Nanobody mutations against a Micrococcaceae head-tail adaptor protein

The target is a head-tail adaptor protein from Micrococcaceae.

Target sequence: MTDALHQVMVTAHVPTGATTPAPDGTPTKTRTRIDWGPCNFQPASSTEDRAGKHTVTGEYFISGPLDPRITAGSIITVAGNTYKVKAEPKHFASGILDHTEVNLLQQKG

Starting nanobody, numbered sequentially along the chain: QVKLEESGGGLVQAGGSLRLSCAASGRTFSIDLVGWFRQTPGKERELVAAILLRSGVTHYADSVKGRFTISRDNAKSTVYLQMNSLKPEDTAVYYCAAARAGGGFAYWGPGTQVTVSS

Predicted structure:
Amino acid sequence: MTDALHQVMVTAHVPTGATTPAPDGTPTKTRTRIDWGPCNFQPASSTEDRAGKHTVTGEYFISGPLDPRITAGSIITVAGNTYKVKAEPKHFASGILDHTEVNLLQQKG
Amino acid sequence: QVKLEESGGGLVQAGGSLRLSCAASGRTFSIDLVGWFRQTPGKERELVAAILLRSGVTHYADSVKGRFTISRDNAKSTVYLQMNSLKPEDTAVYYCAAARAGGGFAYWGPGTQVTVSS
């Protein structure tokens, strides 16, 4: 089995901290677009990672070059599909394999 | 607190193979990166290989690429180093080490001796 990574360029829409009104007046968070990659994109790996609940089929994991701008609340687009960032991303800046890891939930519709 | 323990070292003839294991115990959910380092007397420790436990992304020193393979079994909290085509210059004490996100390699095993005879 090869160790070759599946490399993909993605778009991350990261929160700015600002909001704008939607047409119904609801505050909508504003995001800015950044390109992120090349990334390794894979289904979430789990045998006992959940708190007694079955894993939702649309859970994914993505890792890419270290980029601290990617935070909770970001939206990630991979190959035309949209994913919400779950929990806080992890940023590794040890000097060895520096990268950002993100848990994703695929959004329906 | 994380404890690391290496095993699998020993004496092997050049061209042979060994598989090292690094078993982690304690608060293993707090480690994200495991590396294998080696050290010969009088020299600095050098990184041999590293693996990200969640993604499986790996890194290898140039001197071992194509000969060594790092892998993990997260269910057993164990990381392996498969060493093939061993050379006398691979003789060293091999250490596994672990790091958390935002930190350096803070957890180290006691090391295991690998000796490759010509």
């Amino acid at each position: 089995m090869t160790d070759a990574l599946h490399q993909v360029m993605v778009t991350a829409h990261v929160p700015t901290g600002a909001t704008t009104p939607a047409p119904d007046g609801t505050p909508t968070k504003t995001r800015t677009r950044i390109d992120w990659g090349p990334c390794n994109f894979q289904p979430a790996s789990s045998t006992e990672d959940r708190a007694g609940k079955h894993t939702v089929t649309g859970e994914y994991f993505i890792s890419g070059p270290l980029d601290p701008r990617i935070t909770a609340g970001s939206i990630i687009t991979v190959a035309g599909n949209t994913y919400k960032v779950k929990a806080e991303p992890k940023h590794f800046a040890s000097g060895i394999l520096d990268h950002t890891e993100v848990n994703l939930l695929q959004q329906k519709g | 607190q994380v404890k690391l323990e290496e095993s699998g070292g020993g004496l092997v003839q050049a061209g042979g193979s060994l598989r090292l294991s690094c078993a982690a115990s304690g608060r293993t959910f707090s480690i994200d990166l495991v590396g294998w380092f080696r050290q010969t007397p009088g020299k600095e420790r050098e990184l041999v290989a590293a693996i990200l436990l969640r993604s499986g992304v790996t890194h290898y020193a140039d001197s071992v690429k194509g000969r060594f393979t790092i892998s993990r079994d997260n269910a057993k909290s164990t990381v392996y180093l498969q060493m093939n085509s061993l050379k006398p210059e691979d003789t060293a004490v091999y250490y596994c080490a672990a790091a958390r996100a935002g930190g350096g390699f803070a957890y180290w095993g006691p090391g295991t001796q690998v000796t490759v005879s010509s």

All structures and binding changes described here are computed predictions rather than experimental observations.

Round 1 combines Val57Leu, Thr58Ser, Arg100Leu and Phe105Leu, which leave the binder on par with the running best, the starting design, in predicted binding. The longer Leu57 reaches target His6 and Leu97, while binder positions 58 and 100 stay peripheral. Leu105 only grazes target Ile96, which the phenyl ring covered, and binder Asp32 loses its salt bridge to target Lys90. Gains and losses may cancel, and nothing is kept.

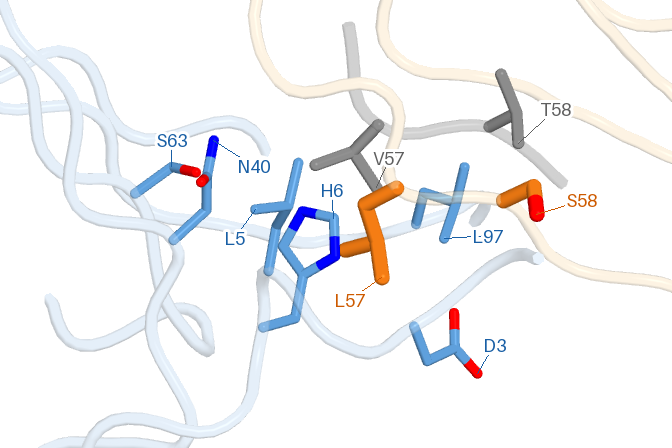
Val57Leu and Thr58Ser near target His6, Asn40 and Leu97, with old side chains gray, new ones orange and target residues blue. In every panel, a dashed line is a polar contact in that particular model; the text goes by what most predictions agree on, which may be fewer bonds.

In round 2, the sequence containing Leu52Asp, Arg100Ser, Gly103Ser and Phe105Ala is predicted to bind more loosely. In the running best, Leu52 rests against target Leu97 and His99, and Phe105 against target Ile96. The variant cannot be placed reliably, but adding a charge and removing a ring plausibly suit this greasy patch poorly.

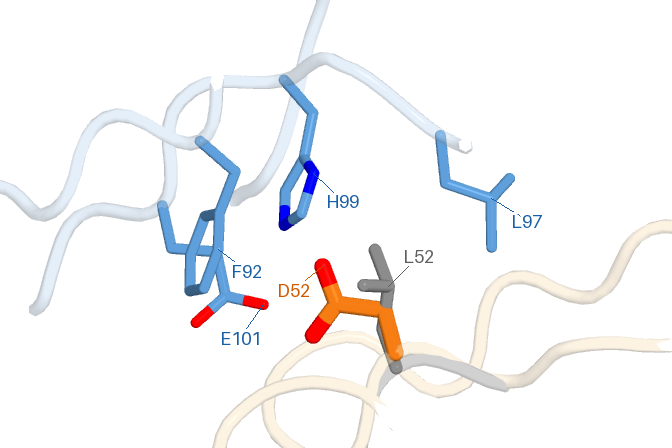
Leu52Asp laid onto the earlier pose, near target Phe92, Leu97 and His99.

Round 3's Asp32His, Leu52His, Gly103Thr and Phe105Ile mutations seem to hurt modelled binding. They replace the binder's partners for target Lys90, Leu97 and Ile96 all at once. No dependable binding geometry emerges, so the cause stays open.

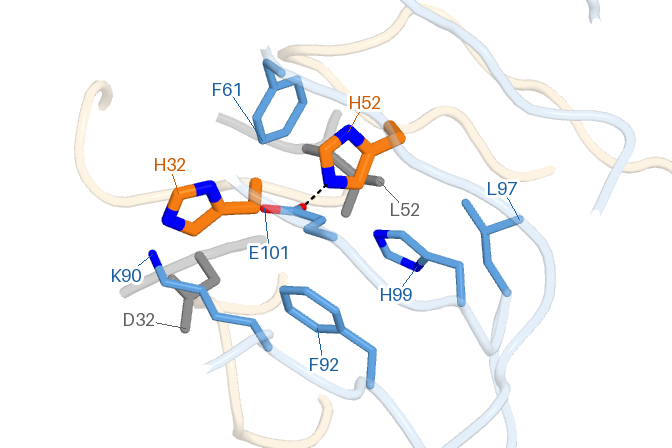
Leu52His and Asp32His near target Lys90, Phe92, Leu97 and His99.

For round 4's Leu52Arg and Phe105Pro variant, predicted binding deteriorates. Its placement is uncertain, but arginine would bring a charge beside target Leu97, and proline would constrain the binder's CDR3 loop while removing the ring that meets target Ile96.

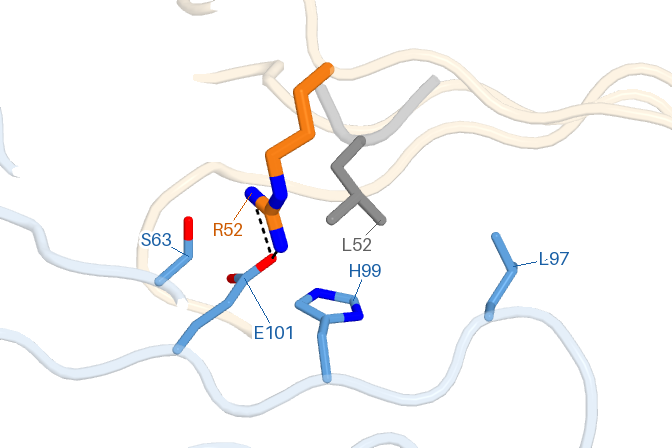
Leu52Arg near target Leu97, His99 and Glu101.

In round 5, computed binding after Ser55Thr is stronger. This CDR2 residue lies against target Phe61 both before and after, and binder Leu52 now also reaches target Phe92. Threonine keeps the hydroxyl and adds a methyl group, which may settle the loop against the target's strands. Thr55 joins the running best.

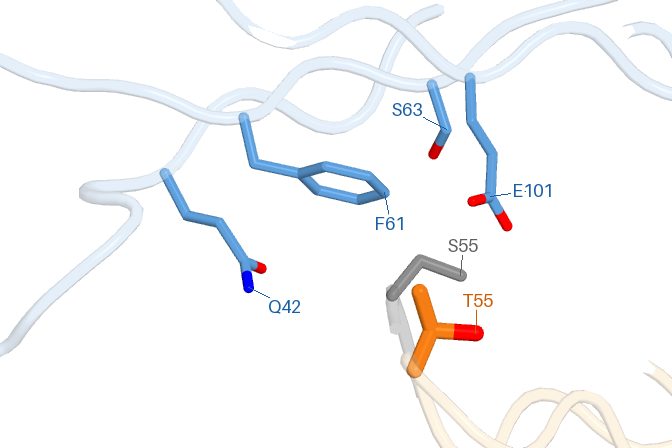
Ser55Thr near target Gln42, Phe61 and Ser63.

In round 6, Leu52Met and His59Asn are expected to make the binder inferior to the running best. Both original CDR2 residues lean on target Leu97. Flexible methionine and smaller asparagine may enclose it less well, though there is no trustworthy pose to confirm this.

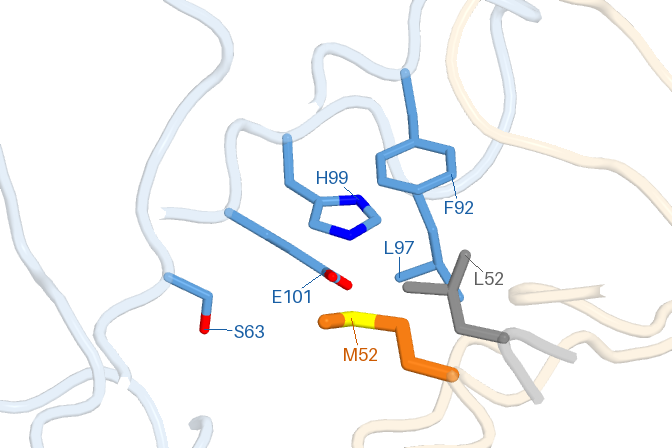
Leu52Met near target Phe92, Leu97 and His99.

Round 7's sequence, containing Ala101Met and Phe105Ser, is predicted to bind far more loosely. Binder Ala101 sits against target Lys90 and Phe92, where a long methionine may not fit, and serine offers target Ile96 little nonpolar surface. The variant's own contacts are unresolved, and neither mutation can be blamed alone.

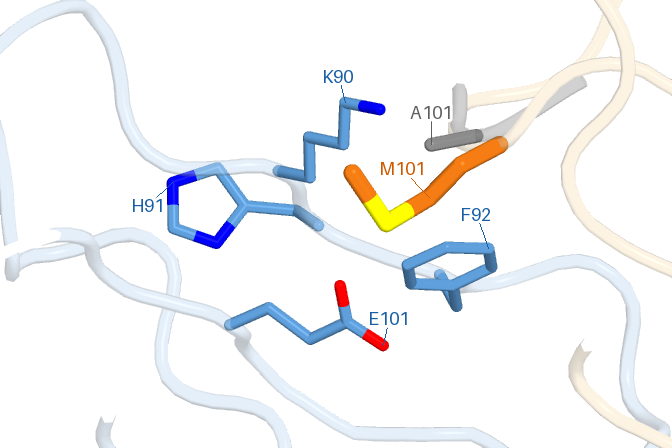
Ala101Met laid onto the earlier pose, near target Lys90, His91 and Phe92.

In round 8, Arg54Met and Thr55Tyr seem to hurt predicted binding badly. Both original residues contact target Phe61, and binder Arg54 also hydrogen-bonds to target Asn103. The variant finds no convincing position on the target, possibly because tyrosine is too bulky for the threonine's site.

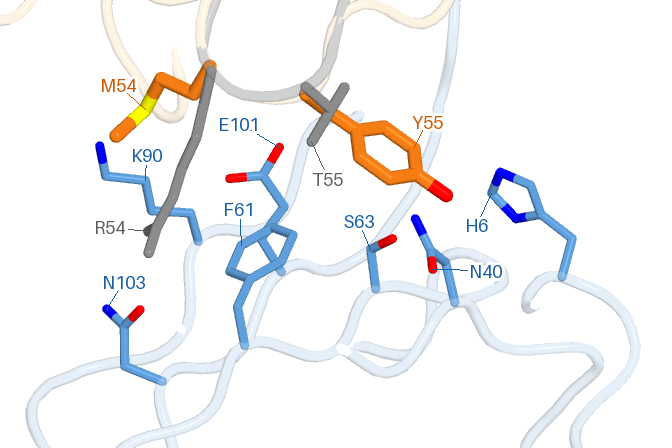
Arg54Met and Thr55Tyr laid onto the earlier pose, near target Asn40, Phe61 and Asn103.

For round 9's Asp32Arg and Arg54Met variant, modelled binding improves. In CDR1, Arg32 trades the aspartate's salt bridge with target Lys90 for one with target Glu101. Its long side chain lies along target Phe92 and Lys90, despite the lysine's like charge. Met54 gives up the bond to target Asn103, but touches target Thr47 and Phe61 and makes a backbone hydrogen bond to target Gln42.

The pose shifts, bringing binder Leu33 against target Leu97 and binder Phe105 against target Ser94, while binder Leu52 and Thr55 leave target Phe92 and Phe61, respectively. Both mutations are carried forward, their shares of the gain unknown. That Met54 is tolerated here casts suspicion on Tyr55 in round 8.

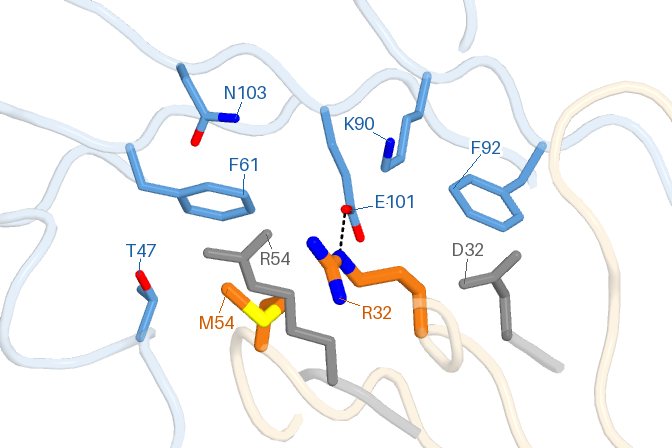
Arg54Met and Asp32Arg near target Thr47, Phe61, Lys90 and Glu101.

In round 10, predicted binding after Val57Leu is weaker. Leucine presses against target Leu97, which valine only brushes. The contacts do not explain the loss, and added contact is evidently no guarantee of improvement.

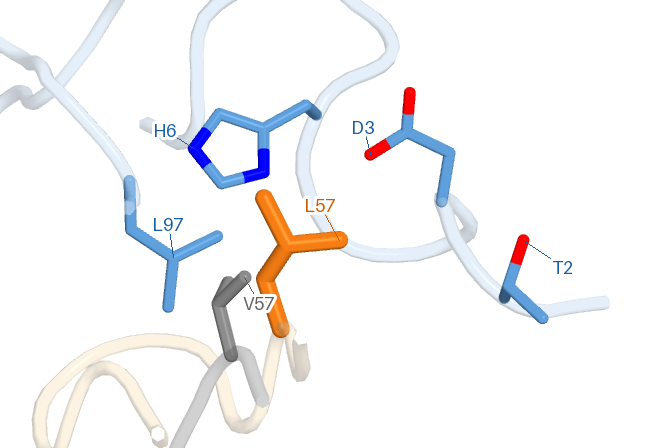
Val57Leu near target His6 and Leu97.

In round 11, Thr55Arg makes the binder far inferior to the running best in computed binding. Binder Thr55 now sits against target Asn40, and the arginine variant has no reliable placement. Together with round 8, this suggests that the site has room only for a small side chain.

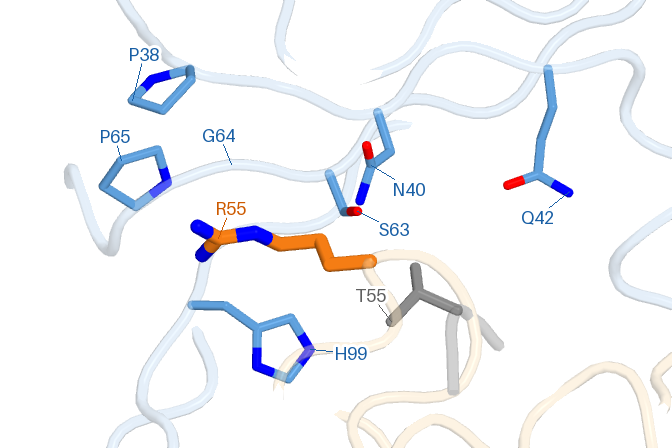
Thr55Arg near target Asn40, Gln42 and Ser63.

Round 12's sequence, containing Phe29Gln, is predicted to bind about as tightly as the running best. Neither side chain at this CDR1 position makes lasting contact with the target. Binder Val57 picks up target Leu5 without evident benefit, and the mutation is not kept.

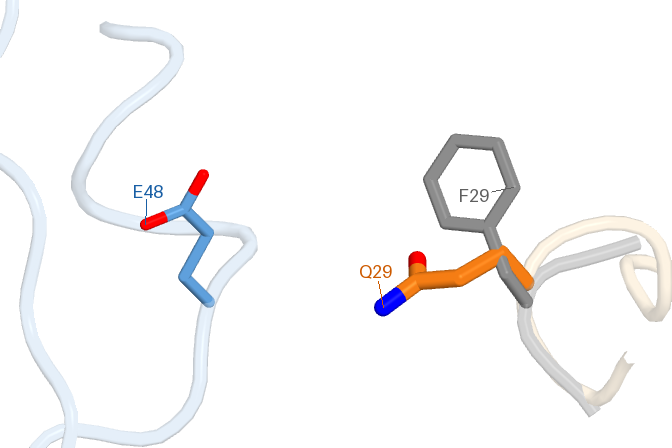
Phe29Gln shown with target Glu48.

Round 13's Leu52Ile, Met54Arg, Val57Ile and Ala101Pro mutations seem to help modelled binding. Ile52 keeps target Leu97 and His99 as partners, and Ile57 skims target Asn40 and Leu97. The restored Arg54 holds target Phe61 without methionine's other contacts. Pro101 stays against target Lys90 and Phe92, and binder Ala99 now meets that phenylalanine too. With contacts so similar, the gain may come from proline and the branched isoleucines stiffening the loops, although no mutation is isolated. All four enter the running best.

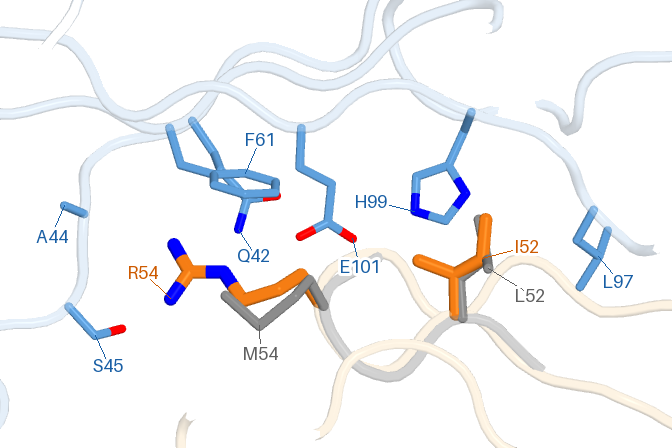
Met54Arg and Leu52Ile near target Gln42, Phe61, Leu97 and His99.

For round 14's Ile57His and Pro101Tyr variant, predicted binding deteriorates sharply. His57 contacts target Leu5 instead of Asn40 and Leu97. Tyr101 still meets target Lys90 and Phe92, but binder Ala99 loses its hold on that phenylalanine. The large ring may displace CDR3, outweighing any relief as the charges of binder Arg32 and target Lys90 separate.

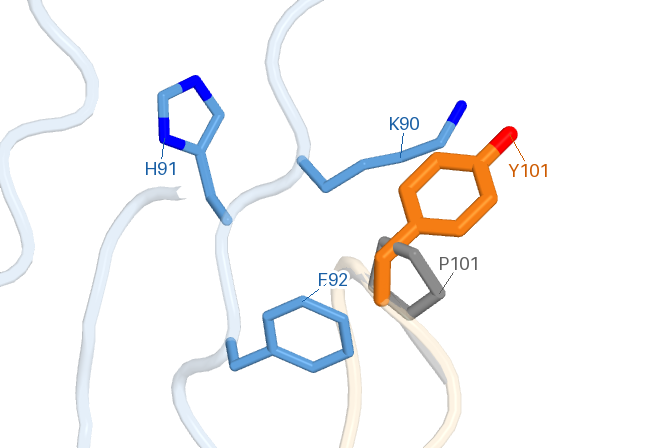
Pro101Tyr near target Lys90, His91 and Phe92.

In round 15, computed binding after Ile52Tyr, His59Tyr, Arg100Lys and Gly103Trp is much weaker. Two binder residues that flank target Leu97 become larger aromatics, and a glycine with no stable target contact becomes tryptophan. Crowding is plausible, but the complex is too uncertain to show it.

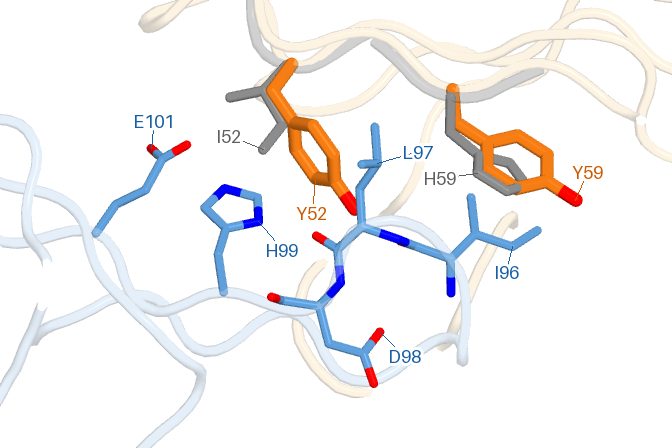
Ile52Tyr and His59Tyr laid onto the earlier pose, near target Ile96, Leu97 and His99.

In round 16, Leu33Phe, Ile51Phe, Pro101Glu and Phe105Tyr are expected to make the binder far inferior to the running best. It adopts a different pose. Phe33 leaves target Leu97 for Leu66, Pro68, His91 and Ala93, and binder Phe51 has no consistent partner. Binder Glu101 hydrogen-bonds to the backbone of target Ala93 and Ser94, while Tyr105 abandons target Ser94 and Ile96. The new contacts apparently cannot replace the original hydrophobic grip.

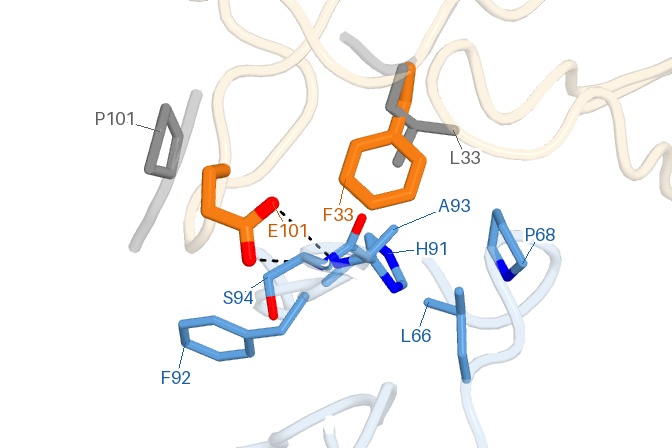
Leu33Phe and Pro101Glu near target Leu66, Pro68, Phe92 and Ser94, with the old binder laid onto the new pose.

Round 17's sequence, containing the reversions Arg32Asp and Pro101Ala, is predicted to bind far more loosely. Binder position 32 bridges to target Lys90 again instead of target Glu101. Binder Arg54 regains its bond to target Asn103, and Thr55 moves from target Asn40 back to Phe61. In CDR3, Ala99 loses target Phe92 and Phe105 loses target Ser94. This suggests that Arg32, Pro101 or both help seat that loop.

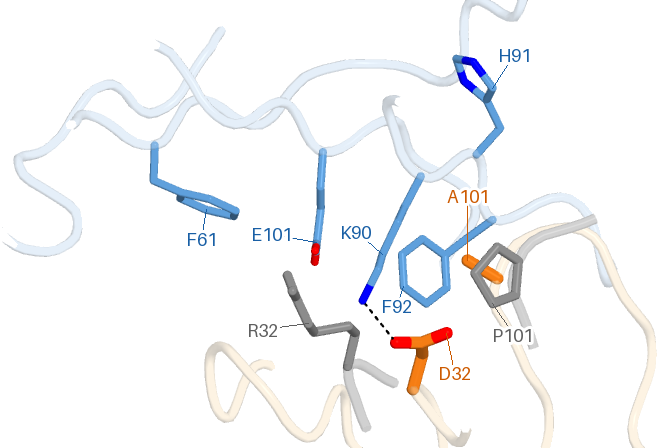
Arg32Asp and Pro101Ala near target Lys90, Phe92 and Glu101.

The best design overall comes from round 13 and differs from the start by Asp32Arg, Leu52Ile, Ser55Thr, Val57Ile and Ala101Pro. Its predicted binding is far better than the starting design's, with moderate confidence in the modelled interface.

Final sequence: QVKLEESGGGLVQAGGSLRLSCAASGRTFSIRLVGWFRQTPGKERELVAAIILRTGITHYADSVKGRFTISRDNAKSTVYLQMNSLKPEDTAVYYCAAARPGGGFAYWGPGTQVTVSS

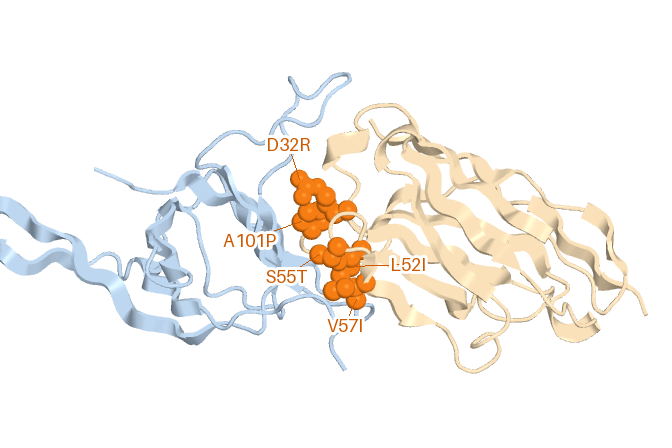
The whole final complex, with the target pale blue, the binder pale orange and side chains that differ from the start as orange spheres.

The predictions favor a binder that surrounds target Ile96 and Leu97 with mostly nonpolar side chains. Binder Phe105 and framework residues Phe37 and Leu47 cover the isoleucine, while Leu33, His59 and a branched aliphatic residue at 52 cover the leucine. At target Lys90 and Phe92, they favor binder Arg32, bridging to target Glu101, together with a compact proline at binder position 101. Next to it, Gly102 forms a backbone hydrogen bond with target His91. In CDR2, a long arginine or methionine at 54 suits target Phe61, and threonine at 55 is the only gain traced to a single mutation.

The predictions disfavor large residues at binder position 55 and leucine on its own at 57. They also argue against charged or aromatic residues at 52, long or bulky ones at 101, and the loss of Phe105, though that evidence comes only from combined mutations.